# Nanobody variants against a gene transfer agent protein

The starting design was a nanobody seated on a mostly nonpolar, helical patch of a gene transfer agent family protein from Alphaproteobacteria. All structures and binding effects described here were computed rather than measured.

Target: MSEGFKNSLHLRLGGDDYRLRPTFQAIMDMEERLGGLLGLAVRAAEGDFGLKEMTVIIWACMEERLAFDKVGTLILAQGLTEVSPVVRALLTLCLTGAQESPER

Starting binder: DVQLVESGGGLVQPGGSLRLSCAASGFTVEGLILGWFRQAPGKEREFIGAIVLASGELFYAVSVKGRFTISRDNSKNTLYLQMNSLRPEDTAVYYCAALELSLELLALGVYWGQGTLVTVSS

Predicted complex (target, then binder):
Amino acid sequence: MSEGFKNSLHLRLGGDDYRLRPTFQAIMDMEERLGGLLGLAVRAAEGDFGLKEMTVIIWACMEERLAFDKVGTLILAQGLTEVSPVVRALLTLCLTGAQESPER
Amino acid sequence: DVQLVESGGGLVQPGGSLRLSCAASGFTVEGLILGWFRQAPGKEREFIGAIVLASGELFYAVSVKGRFTISRDNSKNTLYLQMNSLRPEDTAVYYCAALELSLELLALGVYWGQGTLVTVSS
């Protein structure tokens, strides 16, 4: 399918558009804070995700990272329901091997 | 729909070995990750290991690395978990899980088997 989805996604927060890219460093940052990627994906599929998980994942994948607490505030204001699909999409990209080489 | 049936659980002595099977059906190979989880009484579900069906790539939790091995038989759509050097703390209900991924739909789903009990005691 589209090769474009393997490298980046976009998320609108607070009226601004942010580019999200699941890089090797992003995956390392996620796992350090939230535990193993596969267990995390299962929790996401079951809807067992809150503001903490979504903030870590979005923040880690931002091409230009905002401050962590600002990301959390923007997600809360946007609504967890609106952000959740993008978080699941990011995890899907990480798990499908869309990162065939370490790129940004 | 994806269907998963585990088998092979039982009672085994410490230091022993056991092989679990998971018969999987109702899926396509692409976008599927098959894995094993376990849950001991009073504890949260723990990831054990998984295989990405399309690539054959394997992942293991640190707690079982070197002792447990995941393999599959594509001709029978069966996932295996070979457990060696078993310890009492490995006692748990073991679950097979299928993680279904769709890049086209940006979707992520999970299916569970009913579980098989493994008891490790002298």

Numbering is sequential along each chain and follows no antibody scheme. In the binder's CDR3 loop, L101, L103 and L106 covered the target's A89, T92, L93, L95 and T96, while L99, L108 and V110 met the target's A41, V42, A45 and E46. Binder I33, F47 and F59 gathered around target L38. From the framework, F37 and W112 lay against target V42, and target E46 formed a salt bridge with binder R45 and a hydrogen bond with binder W112.

Each variant carried mutations in the binder and was compared with its parent, the best design up to that point.

## 1. G109→L

G109→L, in CDR3, ranked lower than the parent. The glycine had only grazed target A45, and with leucine the binder could not be placed with confidence. The loop may need the backbone freedom of glycine here.

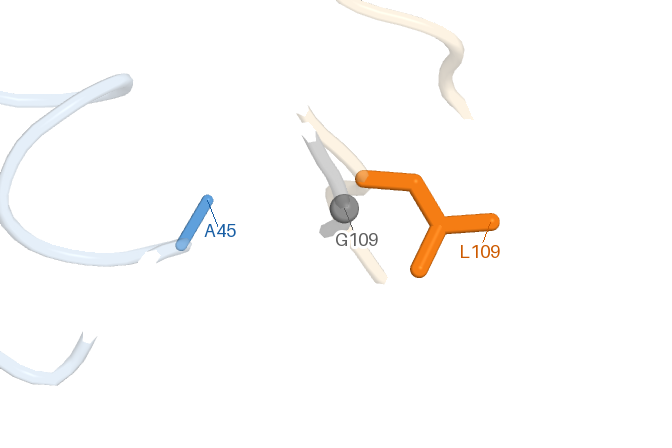
G109→L beside target A45, with the old side chain gray, the new one orange and the target's residues blue. Throughout, dashed lines are the polar contacts of just the one model drawn; the description keeps to bonds found in a majority of the models.

## 2. L99→P/V110→Y

The predicted effect of L99→P/V110→Y was negative. Both original residues had rested on target V42, with V110 also reaching target A45 and E46. No reliable pose emerged. Proline could have distorted the loop, or tyrosine could have crowded the helix.

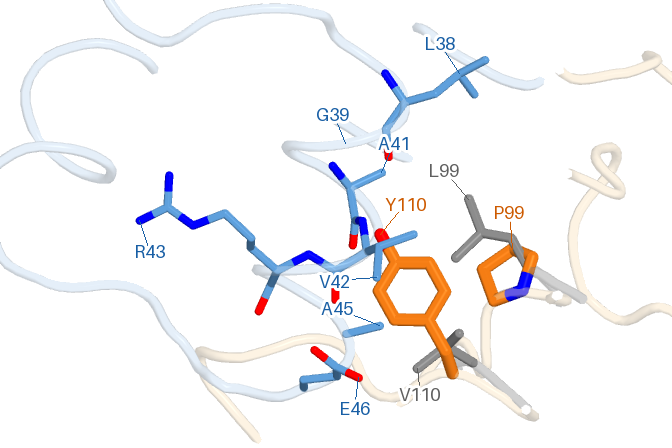
L99→P/V110→Y laid onto the parent's pose, near target V42, A45 and E46.

## 3. L32→W/E57→L/A107→T

L32→W/E57→L/A107→T scored above the starting design and became the parent. A107 had brushed target T92, whereas T107 made a backbone hydrogen bond to it. Positions 32 and 57 had no steady target contact before or after. Nearby packing shifted, with binder L106 gaining target L93 and binder L108 trading target A41 for L91. No single mutation could be credited.

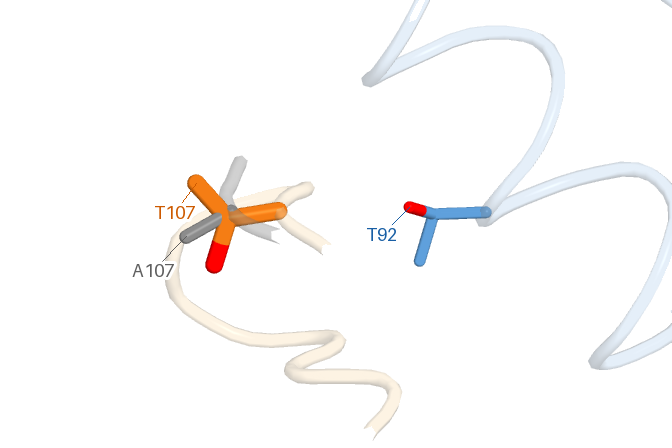
A107→T beside target T92.

## 4. I33→L/L106→R

I33→L/L106→R was expected to hurt. Binder I33 had lain against target L38, and L106 against target A89 and L93, but the variant's placement was uncertain. A charge on that nonpolar surface was a plausible cause, although the altered branching at 33 may also have mattered.

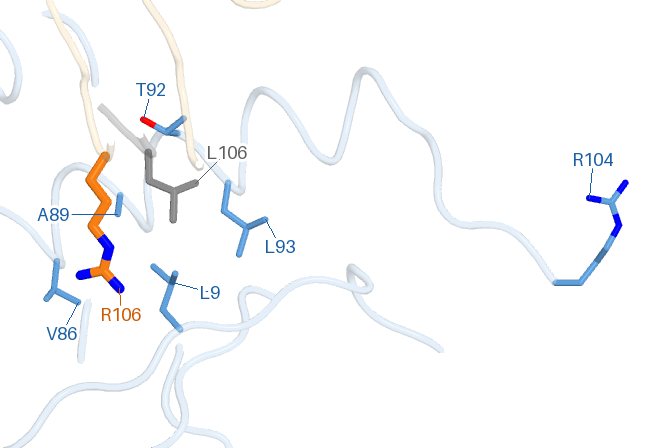
L106→R near target A89, T92 and L93.

## 5. F59→D/L103→W

F59→D/L103→W scored below the parent. F59 had covered target L38 and L103 had met target T96, and the new residues could not be positioned reliably. Aspartate is a poor partner for a leucine side chain, and tryptophan may have been too bulky for its site.

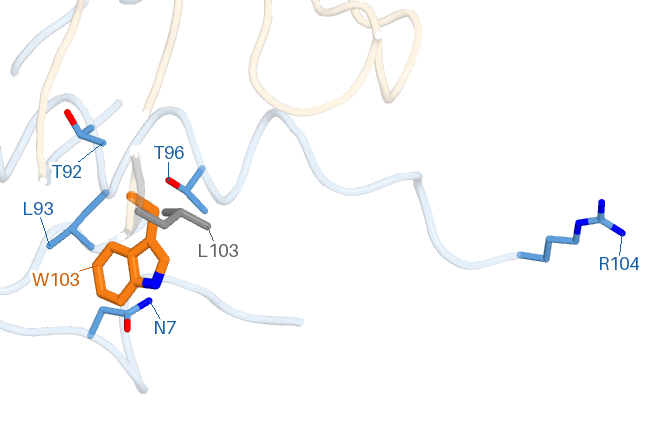
L103→W near target T92, L93 and T96.

## 6. V110→F

With V110→F alone, the design ranked far lower. Valine had fitted against target A45 and E46, while phenylalanine left no convincing pose. Both side chains are hydrophobic, so size or shape was the likely problem, as it may have been for tyrosine in variant 2.

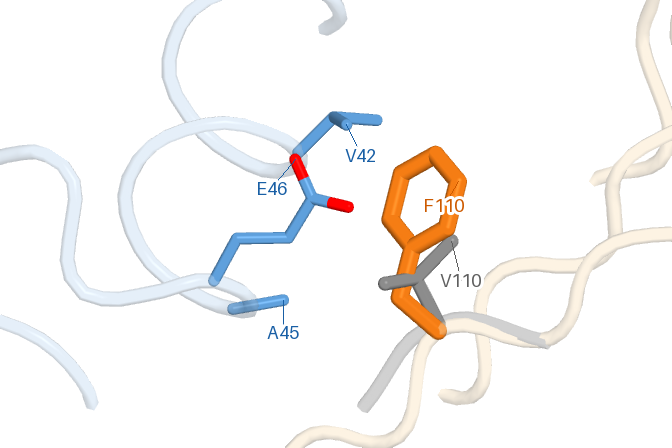
V110→F laid onto the parent's pose, beside target V42, A45 and E46.

## 7. G109→Y

G109→Y had a negative predicted effect. Tyrosine only skimmed target A45, as glycine had. Elsewhere the binder picked up contacts with target A41 and Q99 and gave up contacts with target L91 and T96. Together with variant 1, this suggested that a large side chain here disturbed the loop while adding little packing of its own.

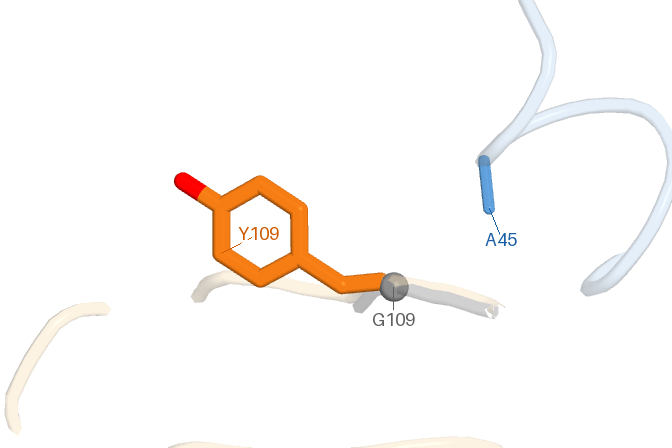
G109→Y beside target A45.

## 8. F59→H/L103→R/L108→S

F59→H/L103→R/L108→S scored far below the parent. F59 had contacted target L38, L103 target T96, and L108 target A45, L91 and T92. With all three made polar or charged, no dependable complex was modelled, probably because too much hydrophobic surface was removed.

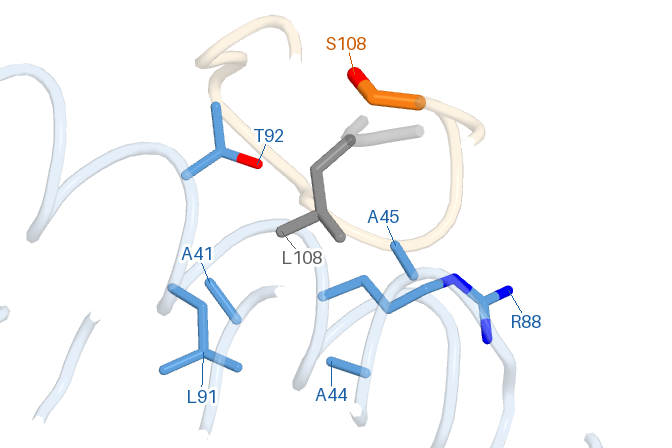
L108→S laid onto the parent's pose, near target A45, L91 and T92.

## 9. A50→L

A50→L, in CDR2, was expected to hurt badly. Alanine had sat just within reach of target L38, and the leucine variant found no settled position. A light contact does not always mean spare room, and leucine may have crowded the binder residues already surrounding target L38.

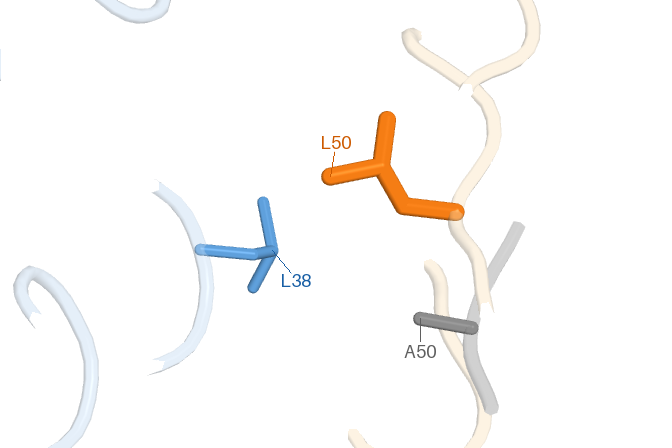
A50→L beside target L38.

## 10. T107→L

T107→L ranked about level with the parent, which was kept. The backbone hydrogen bond to target T92 gave way to a glancing contact, and binder L103 took over from L106 against target L93. Either that bond contributed little, or the rearranged packing made up for it.

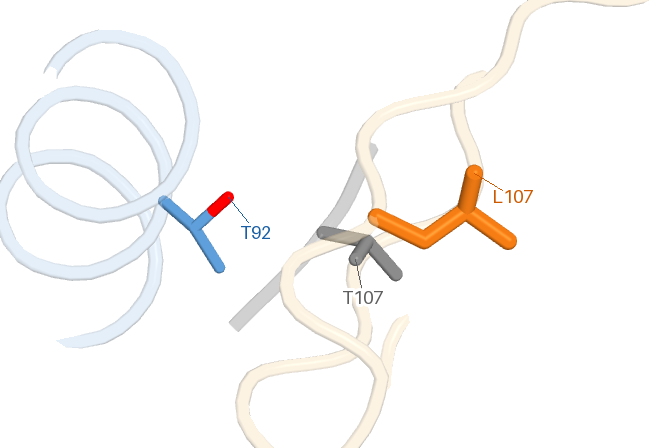
T107→L beside target T92.

## 11. L106→I

For L106→I, the predicted effect was negative. Leucine had rested on target A89 and L93, and its isomer gave no trustworthy pose. Isoleucine is similarly hydrophobic but branches next to the backbone, a shape this part of the loop may not have accommodated.

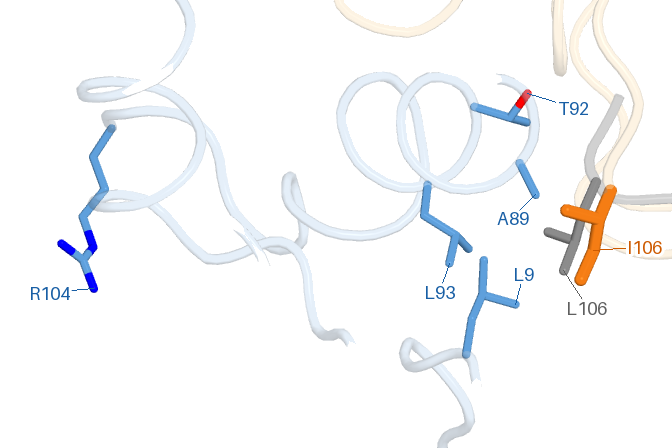
L106→I near target A89, T92 and L93.

## 12. A50→Y/L106→F/T107→Q

A50→Y/L106→F/T107→Q ranked lower. In the parent, A50 had grazed target L38, L106 had met target A89 and L93, and T107 had hydrogen-bonded to target T92. The new contacts were unresolved. The aromatic rings may have caused crowding, but size alone did not explain why this variant suffered less than A50→L.

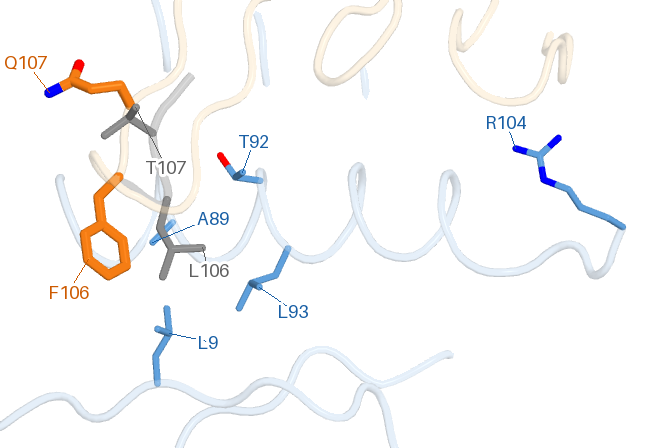
L106→F/T107→Q near target A89, T92 and L93.

## 13. F59→D/L99→D/V110→S

The predicted effect of F59→D/L99→D/V110→S was strongly negative. F59 had lain on target L38 and V110 on target A45 and E46, while L99 had lightly touched target A41, A45 and L95. The variant had no clear pose. Burying carboxylates against nonpolar residues is costly, and the acidic target E46 may have added repulsion.

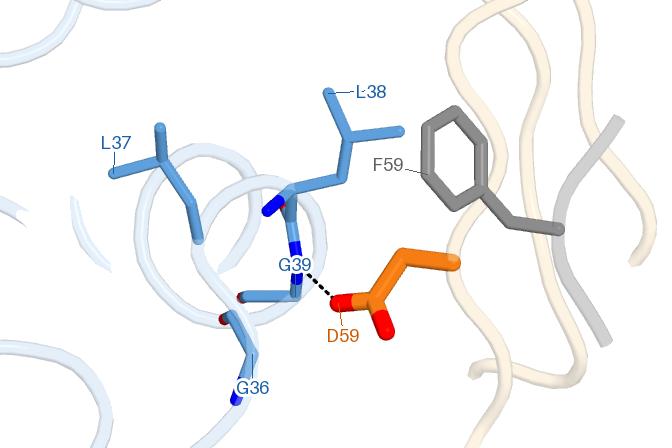
F59→D near target G36, L37, L38 and G39.

## 14. L106→A/L108→I

L106→A/L108→I scored far above the parent and replaced it. Position 106 moved from target A89 and L93 to target P85. I108 kept target A45 and L91, left target T92, and added target A41 and R88.

Binder A50 now packed against target L38, L99 against target V42, and L103 against target A89, while contacts with target T96 and the hydrogen bond from binder T107 were lost. The smaller and reshaped side chains apparently let CDR3 settle differently across the helices, but the share of each mutation was not isolated.

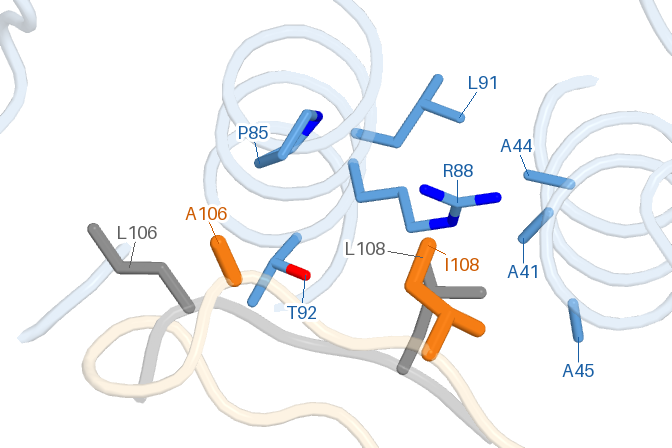
L106→A/L108→I among target A41, A45, P85, R88 and L91.

## 15. I33→S

I33→S, in CDR1, ranked far lower. Isoleucine had bridged target L38 and L95, and with serine the binder could not be seated reliably. A short polar side chain probably left both leucines poorly covered.

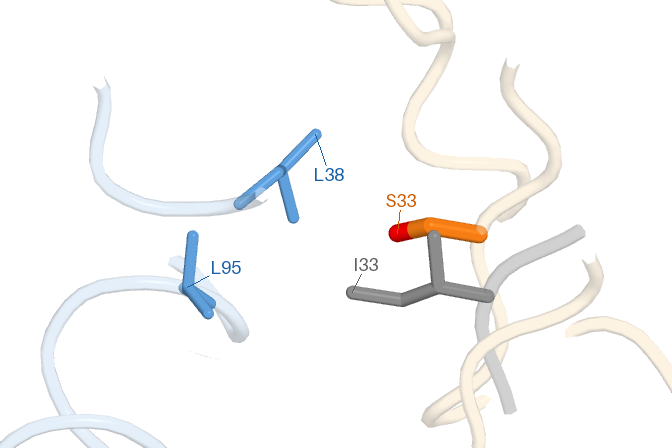
I33→S beside target L38 and L95.

## 16. L57→R

L57→R, in CDR2, was expected to help and was carried forward. Leucine had made no steady target contact, while arginine just reached target C94 and L95, and binder I108 lost its contact with target A41. These small changes did not explain the gain. A long, charged side chain may simply have suited the exposed rim of the interface.

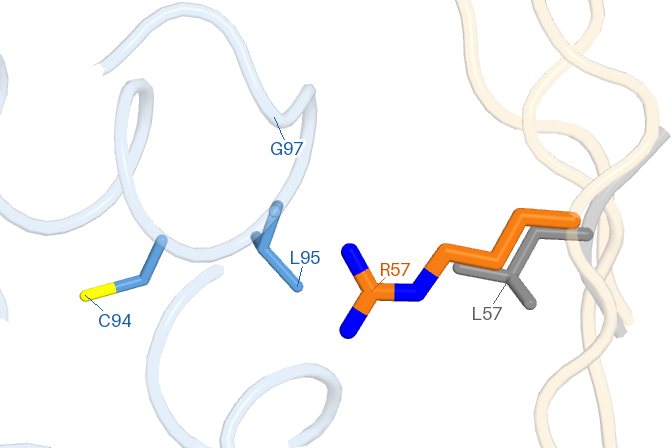
L57→R near target C94, L95 and G97.

## 17. I33→W/L99→K/I108→P

I33→W/L99→K/I108→P scored far below the parent. I33 had contacted target L38 and L95, L99 target A41 and V42, and I108 target A45, R88 and L91. No credible pose remained. Bulk at 33, a buried charge at 99 or a constrained backbone at 108 could each have been responsible.

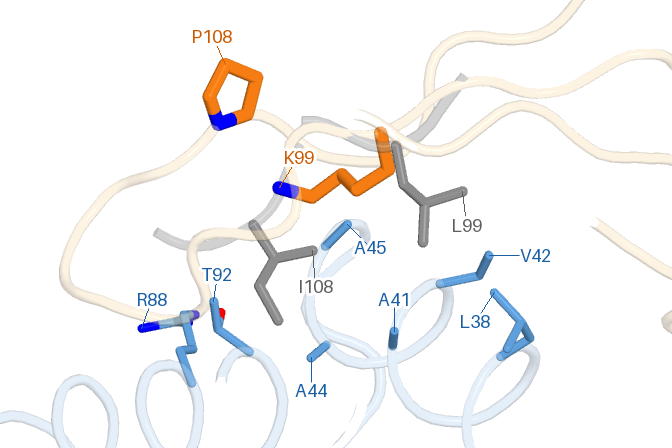
L99→K/I108→P laid onto the parent's pose, near target A41, V42, A45 and R88.

## 18. R57→Y/L103→M

R57→Y/L103→M ranked lower. Tyrosine brushed target Q99 in place of target C94 and L95. Methionine kept leucine's contacts with target A89 and L93 and added target T92, and binder I108 regained target A41. The extra contacts therefore did not account for the outcome, which may have reflected the loss of arginine or the greater flexibility of methionine.

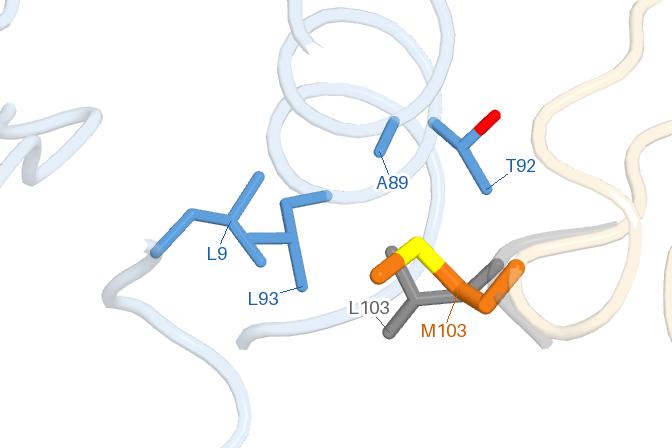
L103→M near target L9, A89, T92 and L93.

## The final design and what the target favors

Variant 16 was the best overall and ranked far higher than the start, with a confidently predicted interface. It differed from the start by L32→W/E57→R/L106→A/A107→T/L108→I.

Final binder: DVQLVESGGGLVQPGGSLRLSCAASGFTVEGWILGWFRQAPGKEREFIGAIVLASGRLFYAVSVKGRFTISRDNSKNTLYLQMNSLRPEDTAVYYCAALELSLELATIGVYWGQGTLVTVSS

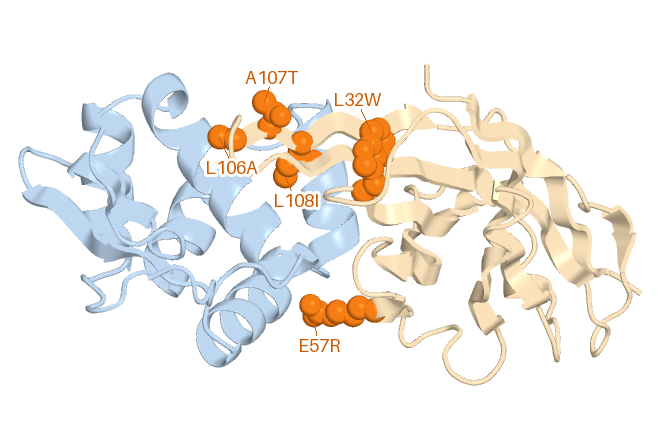
The final complex, with the target pale blue, the binder pale orange and the side chains that differ from the start as orange spheres.

The predictions favored a closely fitted hydrophobic face. Binder I33, F47, A50 and F59 enclosed target L38. Aliphatic L99, I108 and V110 lined the target helix from A41 to E46, while binder L101, L103, A106 and I108 covered the target helix from P85 to L95. Framework F37, R45 and W112 kept their contacts with target V42 and E46, though none was varied.

The largest predicted gain came from alanine at binder position 106 paired with isoleucine at 108. Arginine was preferred to leucine at the rim position 57, and threonine and leucine fared alike at 107.

The predictions disfavored large side chains at binder positions 50 and 109, an aromatic ring at 110, isoleucine at 106 and serine at 33. Combinations that put charge into the hydrophobic face, or proline into CDR3, also ranked lower. Overall, they favored nonpolar side chains sized to the available space, with charge kept to the rim or paired with target E46.